Mutating a minibinder against a Trueperaceae BFN domain protein

The starting design is a 71-residue minibinder that lays two helices against its target, a BFN domain-containing protein from Trueperaceae. All structures and all verdicts on binding here come from computation, with no experiments behind them.

Target sequence: MIAASLEDIAVAGDGNQFLALLKTDAGSILPIFIDAFQAISISAGRSGDDPGRPMTHDLILSMIELFGAKIDRIEITDIVEGVYFAMLVIERQGVNFEIDARPSDALAVAVRSQAPILIAEHVVEQNALVDDYGGNAFEA

Starting design: SEEEEDEDEEDAELARRALELAYRLLEEAERDEGGGGYISEDEARLVLRIAKAFARAYIGDPEELERLLNR

A model of the two together, with the target as the first chain:
Amino acid sequence: MIAASLEDIAVAGDGNQFLALLKTDAGSILPIFIDAFQAISISAGRSGDDPGRPMTHDLILSMIELFGAKIDRIEITDIVEGVYFAMLVIERQGVNFEIDARPSDALAVAVRSQAPILIAEHVVEQNALVDDYGGNAFEA
Amino acid sequence: SEEEEDEDEEDAELARRALELAYRLLEEAERDEGGGGYISEDEARLVLRIAKAFARAYIGDPEELERLLNR
Repeated sequence: MIAASLEDIAVAGDGNQFLALLKTDAGSILPIFIDAFQAISISAGRSGDDPGRPMTHDLILSMIELFGAKIDRIEITDIVEGVYFAMLVIERQGVNFEIDARPSDALAVAVRSQAPILIAEHVVEQNALVDDYGGNAFEA
Repeated sequence: SEEEEDEDEEDAELARRALELAYRLLEEAERDEGGGGYISEDEARLVLRIAKAFARAYIGDPEELERLLNR
């Protein structure tokens, strides 16, 4: 597993596509397509600003906290046919719960809880980029 | 012991409450008419997966657990 952070959310295409940009400790960038609603949730969680309406990711954290648990980490675990897979690792009293999640949901939870973000090595190797100006190496 | 029994029932009750929240959120996400668009079925299903994991860990009565998981 390789440690990463959410560097930014970029607008792509004609303004209807968004990318979550994950920067690895090795300096590569893994871009993950998300939709506008997902981008709003992740952005709201990063800034801490009140978006003016309840968001499910806040409710998820409230439920976890009520249960006496915490988010230990999130993992981007695989990519299959262009679709990324993620996992929430929730810890309570020494017990880990591994919960399948969309990368967008995992990121929305991670930014709110400041949980570590990890990426499987083969995922980085398959799709991570290093500076895209005209032919620099794109190796993970 | 008494402390273990009290703790087990508290955990089971928290797991029941988490499941109730999750099922309510899924019902709201499945409604078309007034949802507002900020609760998706995918997000509600994530809440439900978490709540079911807690229920499997902390609800000891297998008949109760089966009933709650198949609601």

The binder's first helix runs along the target helix bearing L59, M63 and F67. Its second helix lies between that helix and the target strands carrying L88, I90, F97 and I99. Polar contacts with target T56, R92, D100 and R102 border this hydrophobic surface. Each design below is compared with the parent sequence, meaning the best one so far, and mutated positions are always the binder's.

1. S40→P/D42→E. S40, in a loop, grazes target R102, while D42 on the second helix forms a salt bridge with it. The result is a predicted gain, and both mutations enter the parent sequence. P40 now brushes target T56, and E42 rests against R102 without the salt bridge. These contacts don't explain the gain, though proline may stiffen the loop and glutamate generally suits a helix better than aspartate.

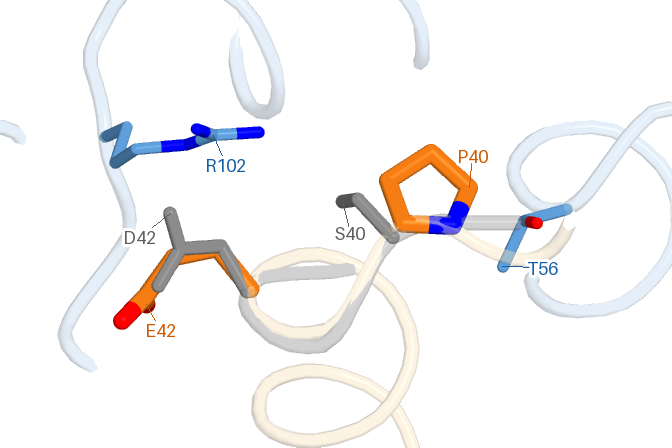
S40→P and D42→E near target T56 and R102, with old side chains in gray, new ones in orange and target residues in blue. Throughout, dashed lines are the polar contacts of just the one model drawn; only those that persist from model to model count as bonds in the text.

2. E43→L/F54→Y. Both are on the second helix. E43 hydrogen-bonds to target T56 and touches H57, close to the similarly charged D105, while F54 sits against target F67, I90 and F97. The modelled interface deteriorates sharply. L43 touches T56, H57 and D105 but cannot hydrogen-bond, and Y54 keeps the same neighbours while bringing a hydroxyl among them. Either could be costly. Binder A18 and L46 also lose hold of target M63 and I60, respectively.

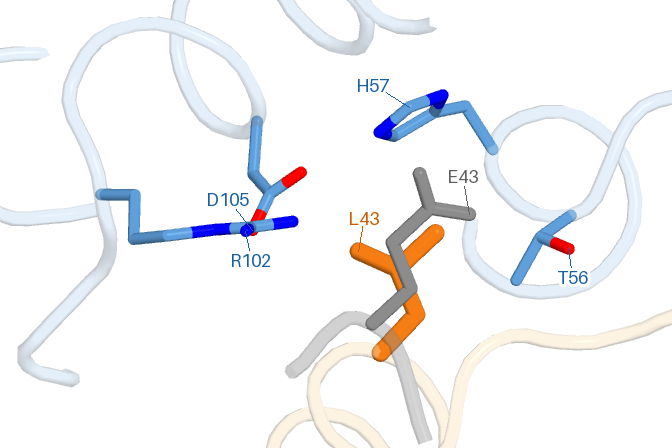
E43→L beside target T56, H57, R102 and D105.

3. E43→A/I50→D. E43 supplies the hydrogen bond to target T56, and I50, midway along the second helix, nestles against target M63, I90 and I99. A large predicted loss follows, and the binder can no longer be placed reliably. Burying a carboxylate among hydrophobic side chains is a likely cause, although alanine also gives up the hydrogen bond.

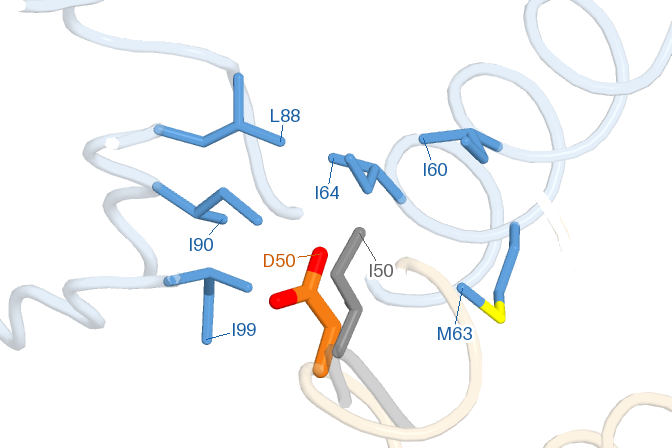
I50→D, laid onto the parent's pose, among target I60, M63, I64, L88, I90 and I99.

4. A18→L/G36→P. A18 on the first helix touches target M63, whereas G36 is a loop residue with no lasting contact. The modelled interface improves, so both are carried forward. L18 reaches target F67 as well as M63, plausibly filling space that alanine leaves open. P36 stays off the target, so any contribution from it is probably indirect.

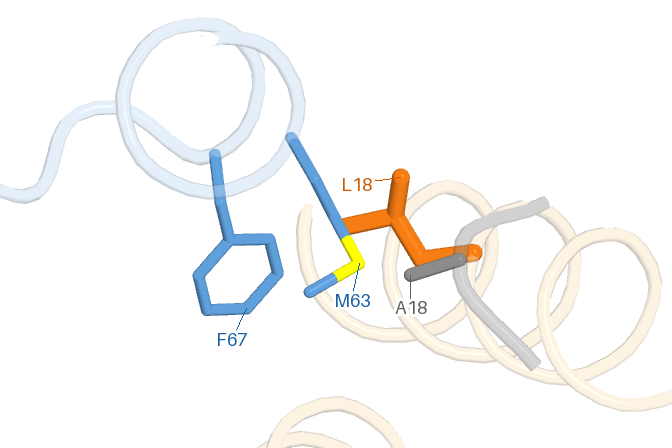
A18→L next to target M63 and F67.

5. L18→W/A53→F. L18 spans target M63 and F67, and A53 on the second helix only skims target F97 and I99. The prediction is essentially unchanged, and the parent sequence stays. W18 spreads over target L59, S62, M63, L66 and F67, and F53 leans on F97. Other hydrophobic contacts come and go, and binder D11 loses its salt bridge to target R92, so the extra bulk may simply trade one interaction for another.

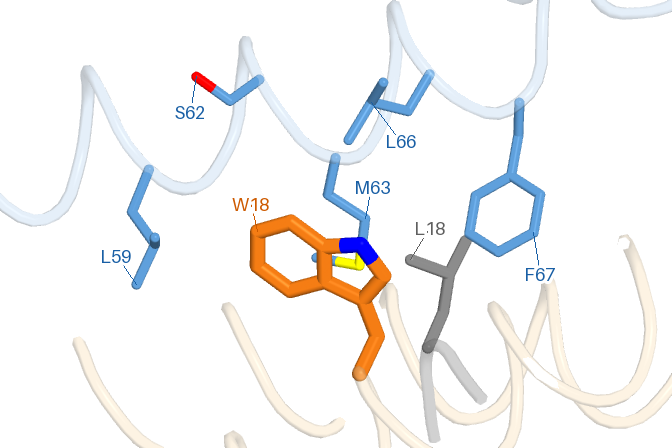
L18→W with target L59, S62, M63, L66 and F67.

6. L14→K/E43→D. L14 on the first helix covers target L66 and F67, while E43 is the partner of target T56 and H57. This pair gives a predicted loss. K14 keeps F67 but drops L66, and brings a positive charge near target R92. D43 retains the hydrogen bond to T56 and adds a salt bridge to target R102, but no longer reaches H57. Charge repulsion and thinner packing are both plausible causes.

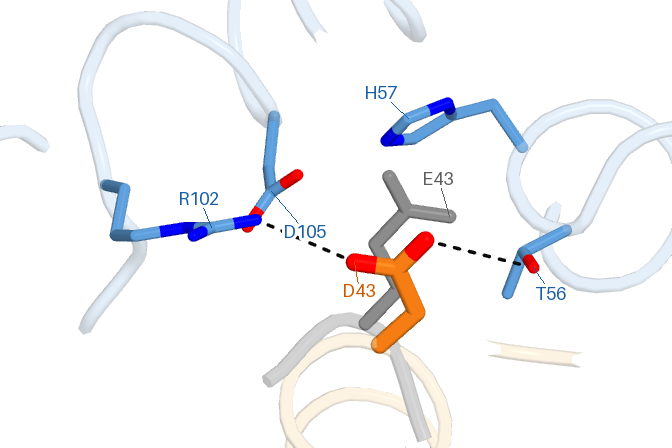
E43→D near target T56, H57, R102 and D105.

7. P40→A/F54→L. P40 lightly touches target T56, and F54 lies against target F67, I90 and F97. Here the predicted loss is large. A40 has no persistent contact, and L54 keeps both phenylalanines but misses I90. Leucine may fill this aromatic pocket less well than a flat ring, though losing the loop proline could matter too.

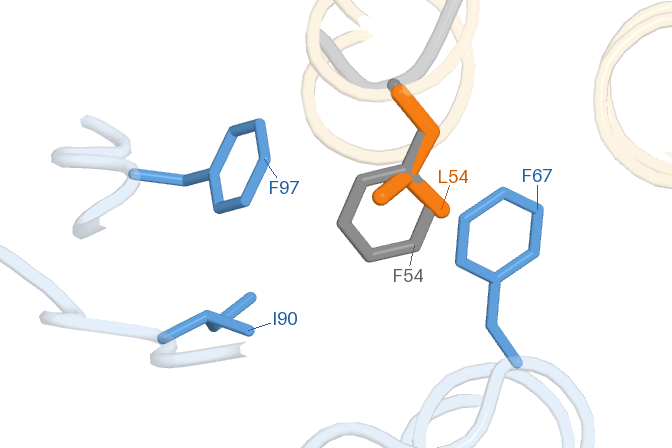
F54→L with target F67, I90 and F97.

8. V47→L/A51→M. V47 contacts target I60 and M63, while A51, a turn further along the second helix, makes no consistent contact. The pair brings a predicted gain and joins the parent sequence. L47 keeps both partners, and M51 now reaches M63, as does binder L21. Binder I50 shifts from M63 to target I64, while binder L25 and Y58 let go of target L59 and F97. The longer side chains probably fit more snugly around M63, but their effects can't be separated.

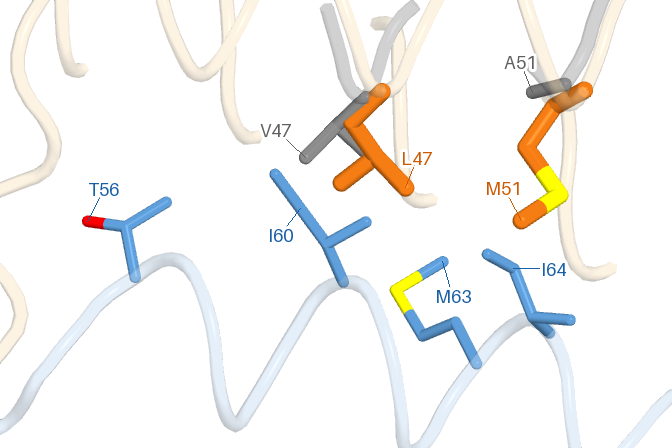
V47→L and A51→M near target T56, I60, M63 and I64.

9. D11→S/P36→A. D11 on the first helix forms a salt bridge with target R92, and P36 makes no regular contact. The modelled interface holds about level, and neither mutation is kept. S11 hydrogen-bonds to R92, while A36 remains clear of the target. A neutral polar partner for this arginine appears to be enough.

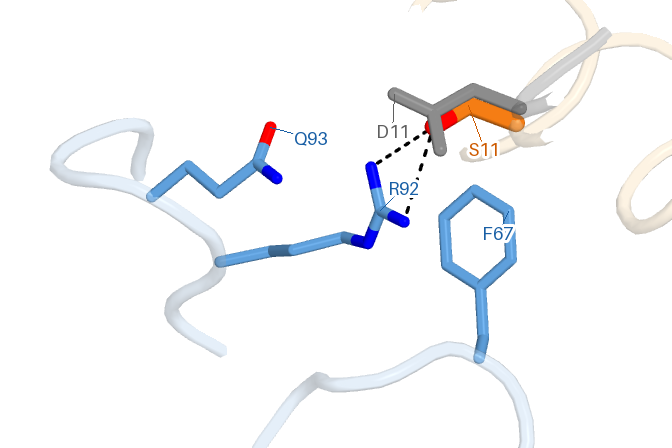
D11→S near target F67, R92 and Q93.

10. D11→N/R49→Y. D11 pairs with target R92, and R49 on the second helix hydrogen-bonds to the backbone of target D100. The modelled interface deteriorates. N11 hydrogen-bonds to R92, much as serine does in design 9, which points suspicion at the tyrosine. Y49 lies against target I99 and D100 without the backbone bond, and binder E43 also loses its hydrogen bond to target T56.

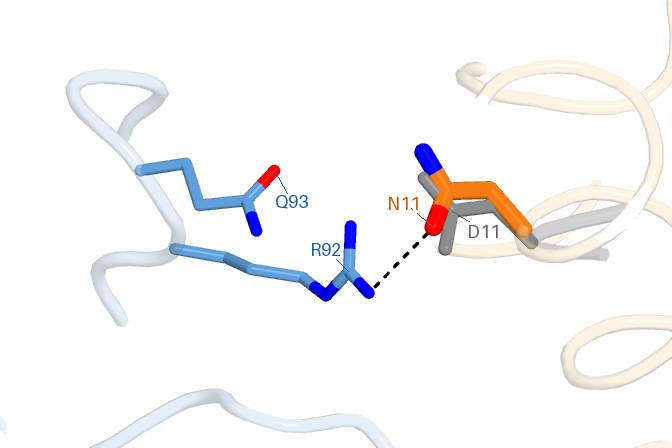
D11→N beside target R92 and Q93.

11. L18→Q/P36→S. L18 rests on target M63 and F67, and P36 has no fixed partner. The outcome is a large predicted loss, with no trustworthy binding pose. Since design 9 tolerates losing the proline, glutamine is the likelier culprit. Its polar amide would be a poor match for a patch of methionine and phenylalanine.

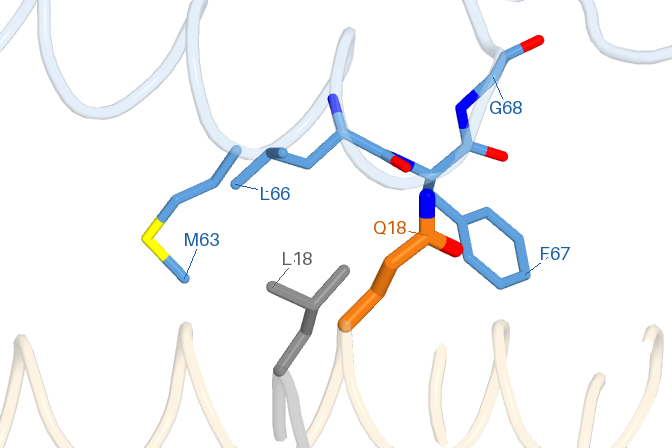
L18→Q, laid onto the parent's pose, near target M63, L66, F67 and G68.

12. A53→L/F54→D. A53 sits at the fringe of target F97 and I99, while F54 now contacts target F67, A69, I90 and F97. The modelled interface deteriorates badly, leaving the binder's placement uncertain. Design 5 accommodates a large hydrophobic residue at 53, so aspartate is the stronger suspect. It would replace the ring with a charge in a nonpolar pocket.

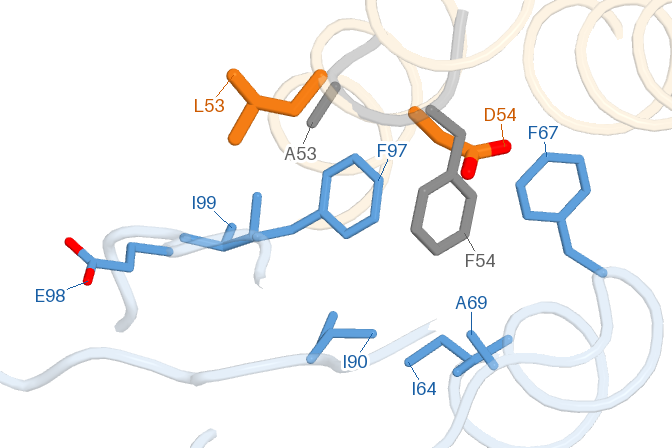
A53→L and F54→D, laid onto the parent's pose, near target F67, A69, I90, F97 and I99.

13. L18→A/I50→V. L18 bridges target M63 and F67, and I50 meets target I64, I90 and I99. Together they produce a predicted loss. A18 touches only F67, while V50 keeps the same partners with a smaller side chain. New contacts elsewhere, including a backbone hydrogen bond from binder Y38 to target R53, don't compensate. Underfilling is the likely problem, consistent with design 4.

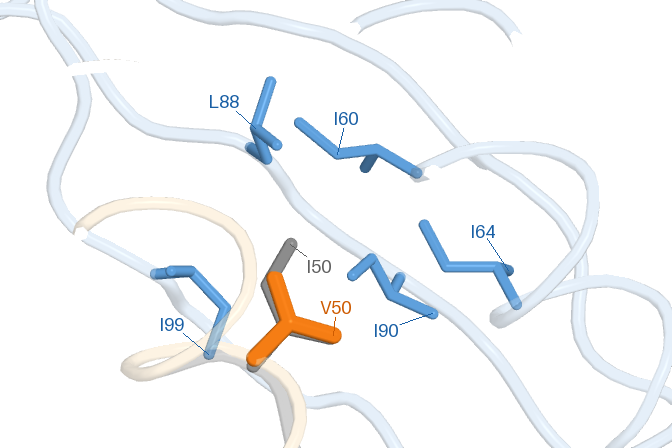
I50→V among target I60, I64, L88, I90 and I99.

14. E42→Y/F54→V. E42 lies alongside target R102, and F54 occupies the pocket lined by target F67, A69, I90 and F97. The predicted loss is steep. Y42 still touches R102, but V54 retains only F67, and binder E43 loses its hydrogen bond to target T56. Valine seems too short to reach the strands, although the tyrosine may share the blame.

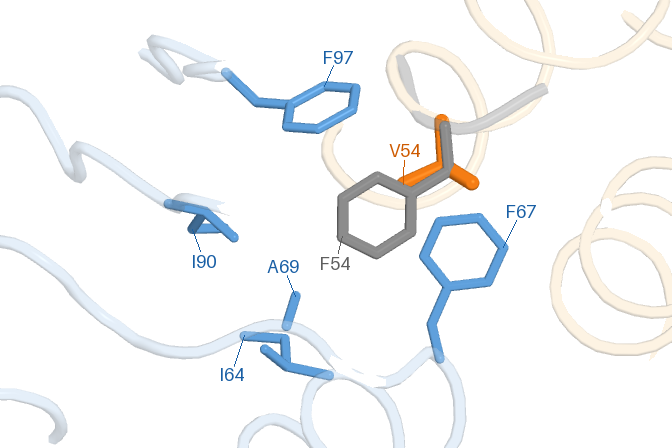
F54→V with target I64, F67, A69, I90 and F97.

15. D11→E/L21→F. D11 makes its salt bridge to target R92, and L21 on the first helix touches target M63. The prediction hardly moves, so the parent sequence is retained. E11 keeps the salt bridge and also lies against R92. F21 adds target L59, which binder L25 regains too. As in design 5, more contact along this target helix brings no clear benefit.

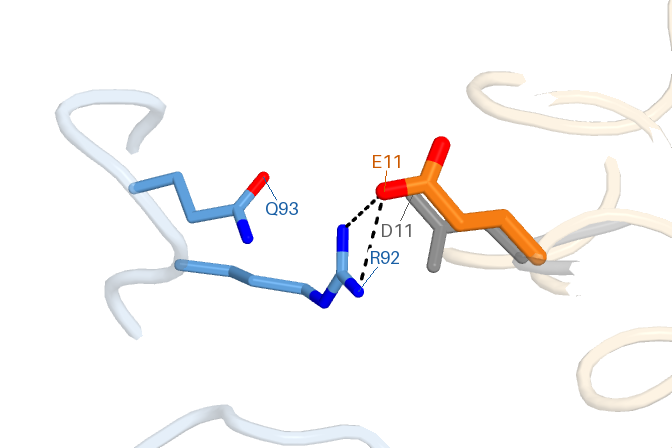
D11→E beside target R92 and Q93.

16. E43→Y/A53→K. E43 hydrogen-bonds to target T56 and abuts H57, while A53 is just within reach of target F97 and I99. The modelled interface deteriorates greatly. Y43 touches target F37, T56, H57 and D105 but makes no hydrogen bond to T56, and K53 settles against I99. Broader contact apparently can't replace the glutamate, though a lysine beside a hydrophobic strand may also hurt.

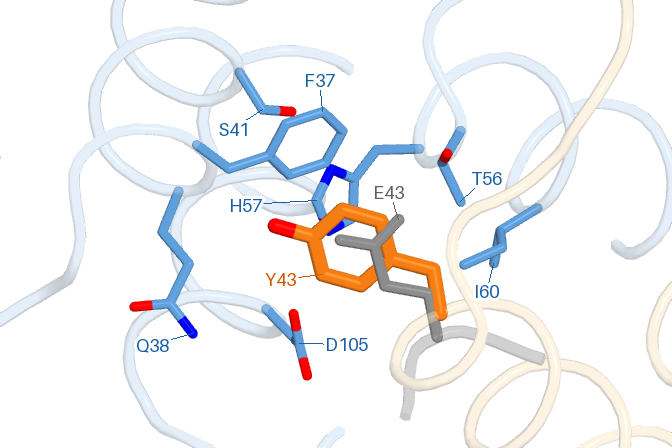
E43→Y among target F37, T56, H57, I60 and D105.

17. A15→I/E43→K. A15 on the first helix touches target F67, and E43 sits at target T56 and H57, near D105. The result is a large predicted loss, and the binder adopts a different pose. I15 contacts target F67 and R92, while K43 finds no stable partner. Lysine might seem a natural match for D105, but no such pairing appears. Either the charge reversal or the added bulk at 15 could have displaced the binder.

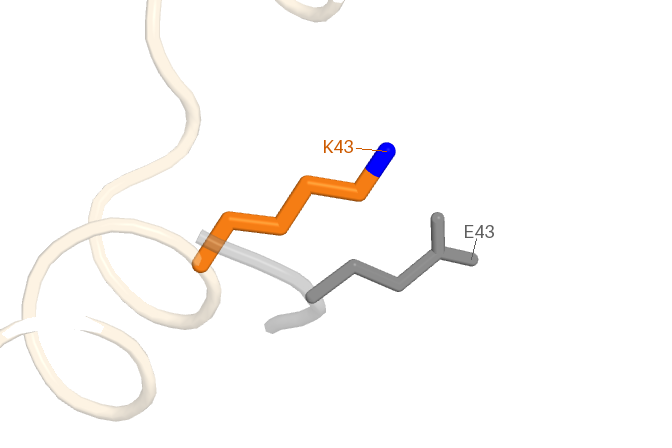
E43→K, with the old binder laid onto the new pose and no target residue close enough to draw.

The best sequence overall is design 8, which carries A18→L/G36→P/S40→P/D42→E/V47→L/A51→M. It shows a large predicted gain over the start, and its interface is modelled with confidence.

Final design: SEEEEDEDEEDAELARRLLELAYRLLEEAERDEGGPGYIPEEEARLLLRIMKAFARAYIGDPEELERLLNR

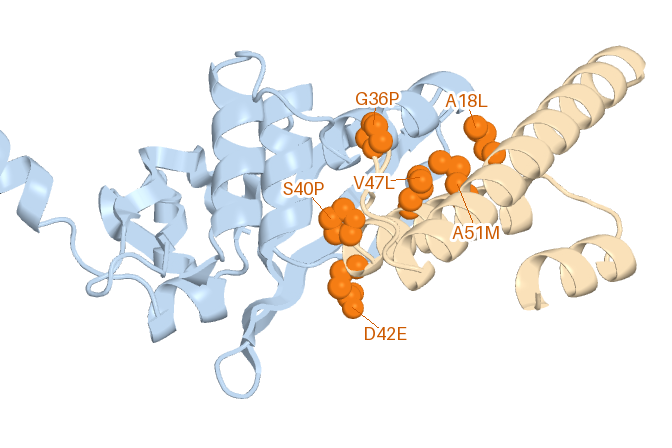
The final complex, with the target in pale blue, the binder in pale orange and side chains that differ from the start as orange spheres.

So what does this target want? Mutations always come in pairs here, so preferences at single positions are inferences. The predictions favor a well-filled hydrophobic centre, with binder L18, L47 and M51 around target M63, and binder I50 against target I64, I90 and I99. They also favor phenylalanine at binder 54, between target F67 and the strands. Every design replacing it shows a large predicted loss, even with tyrosine.

At the rim, the predictions favor glutamate at binder 43, hydrogen-bonded to target T56 and touching H57, despite the nearby D105. They also lean toward keeping binder R49 for the backbone of target D100. Binder 11 is more forgiving, with aspartate, glutamate or serine all serving target R92.

The changes to avoid, going by the predictions, are polar or charged side chains at binder 14, 18, 50 and 54, and smaller ones at 18, 50 and 54. Large aromatics at binder 18, 21 and 53 appear tolerated, but bring no predicted gain.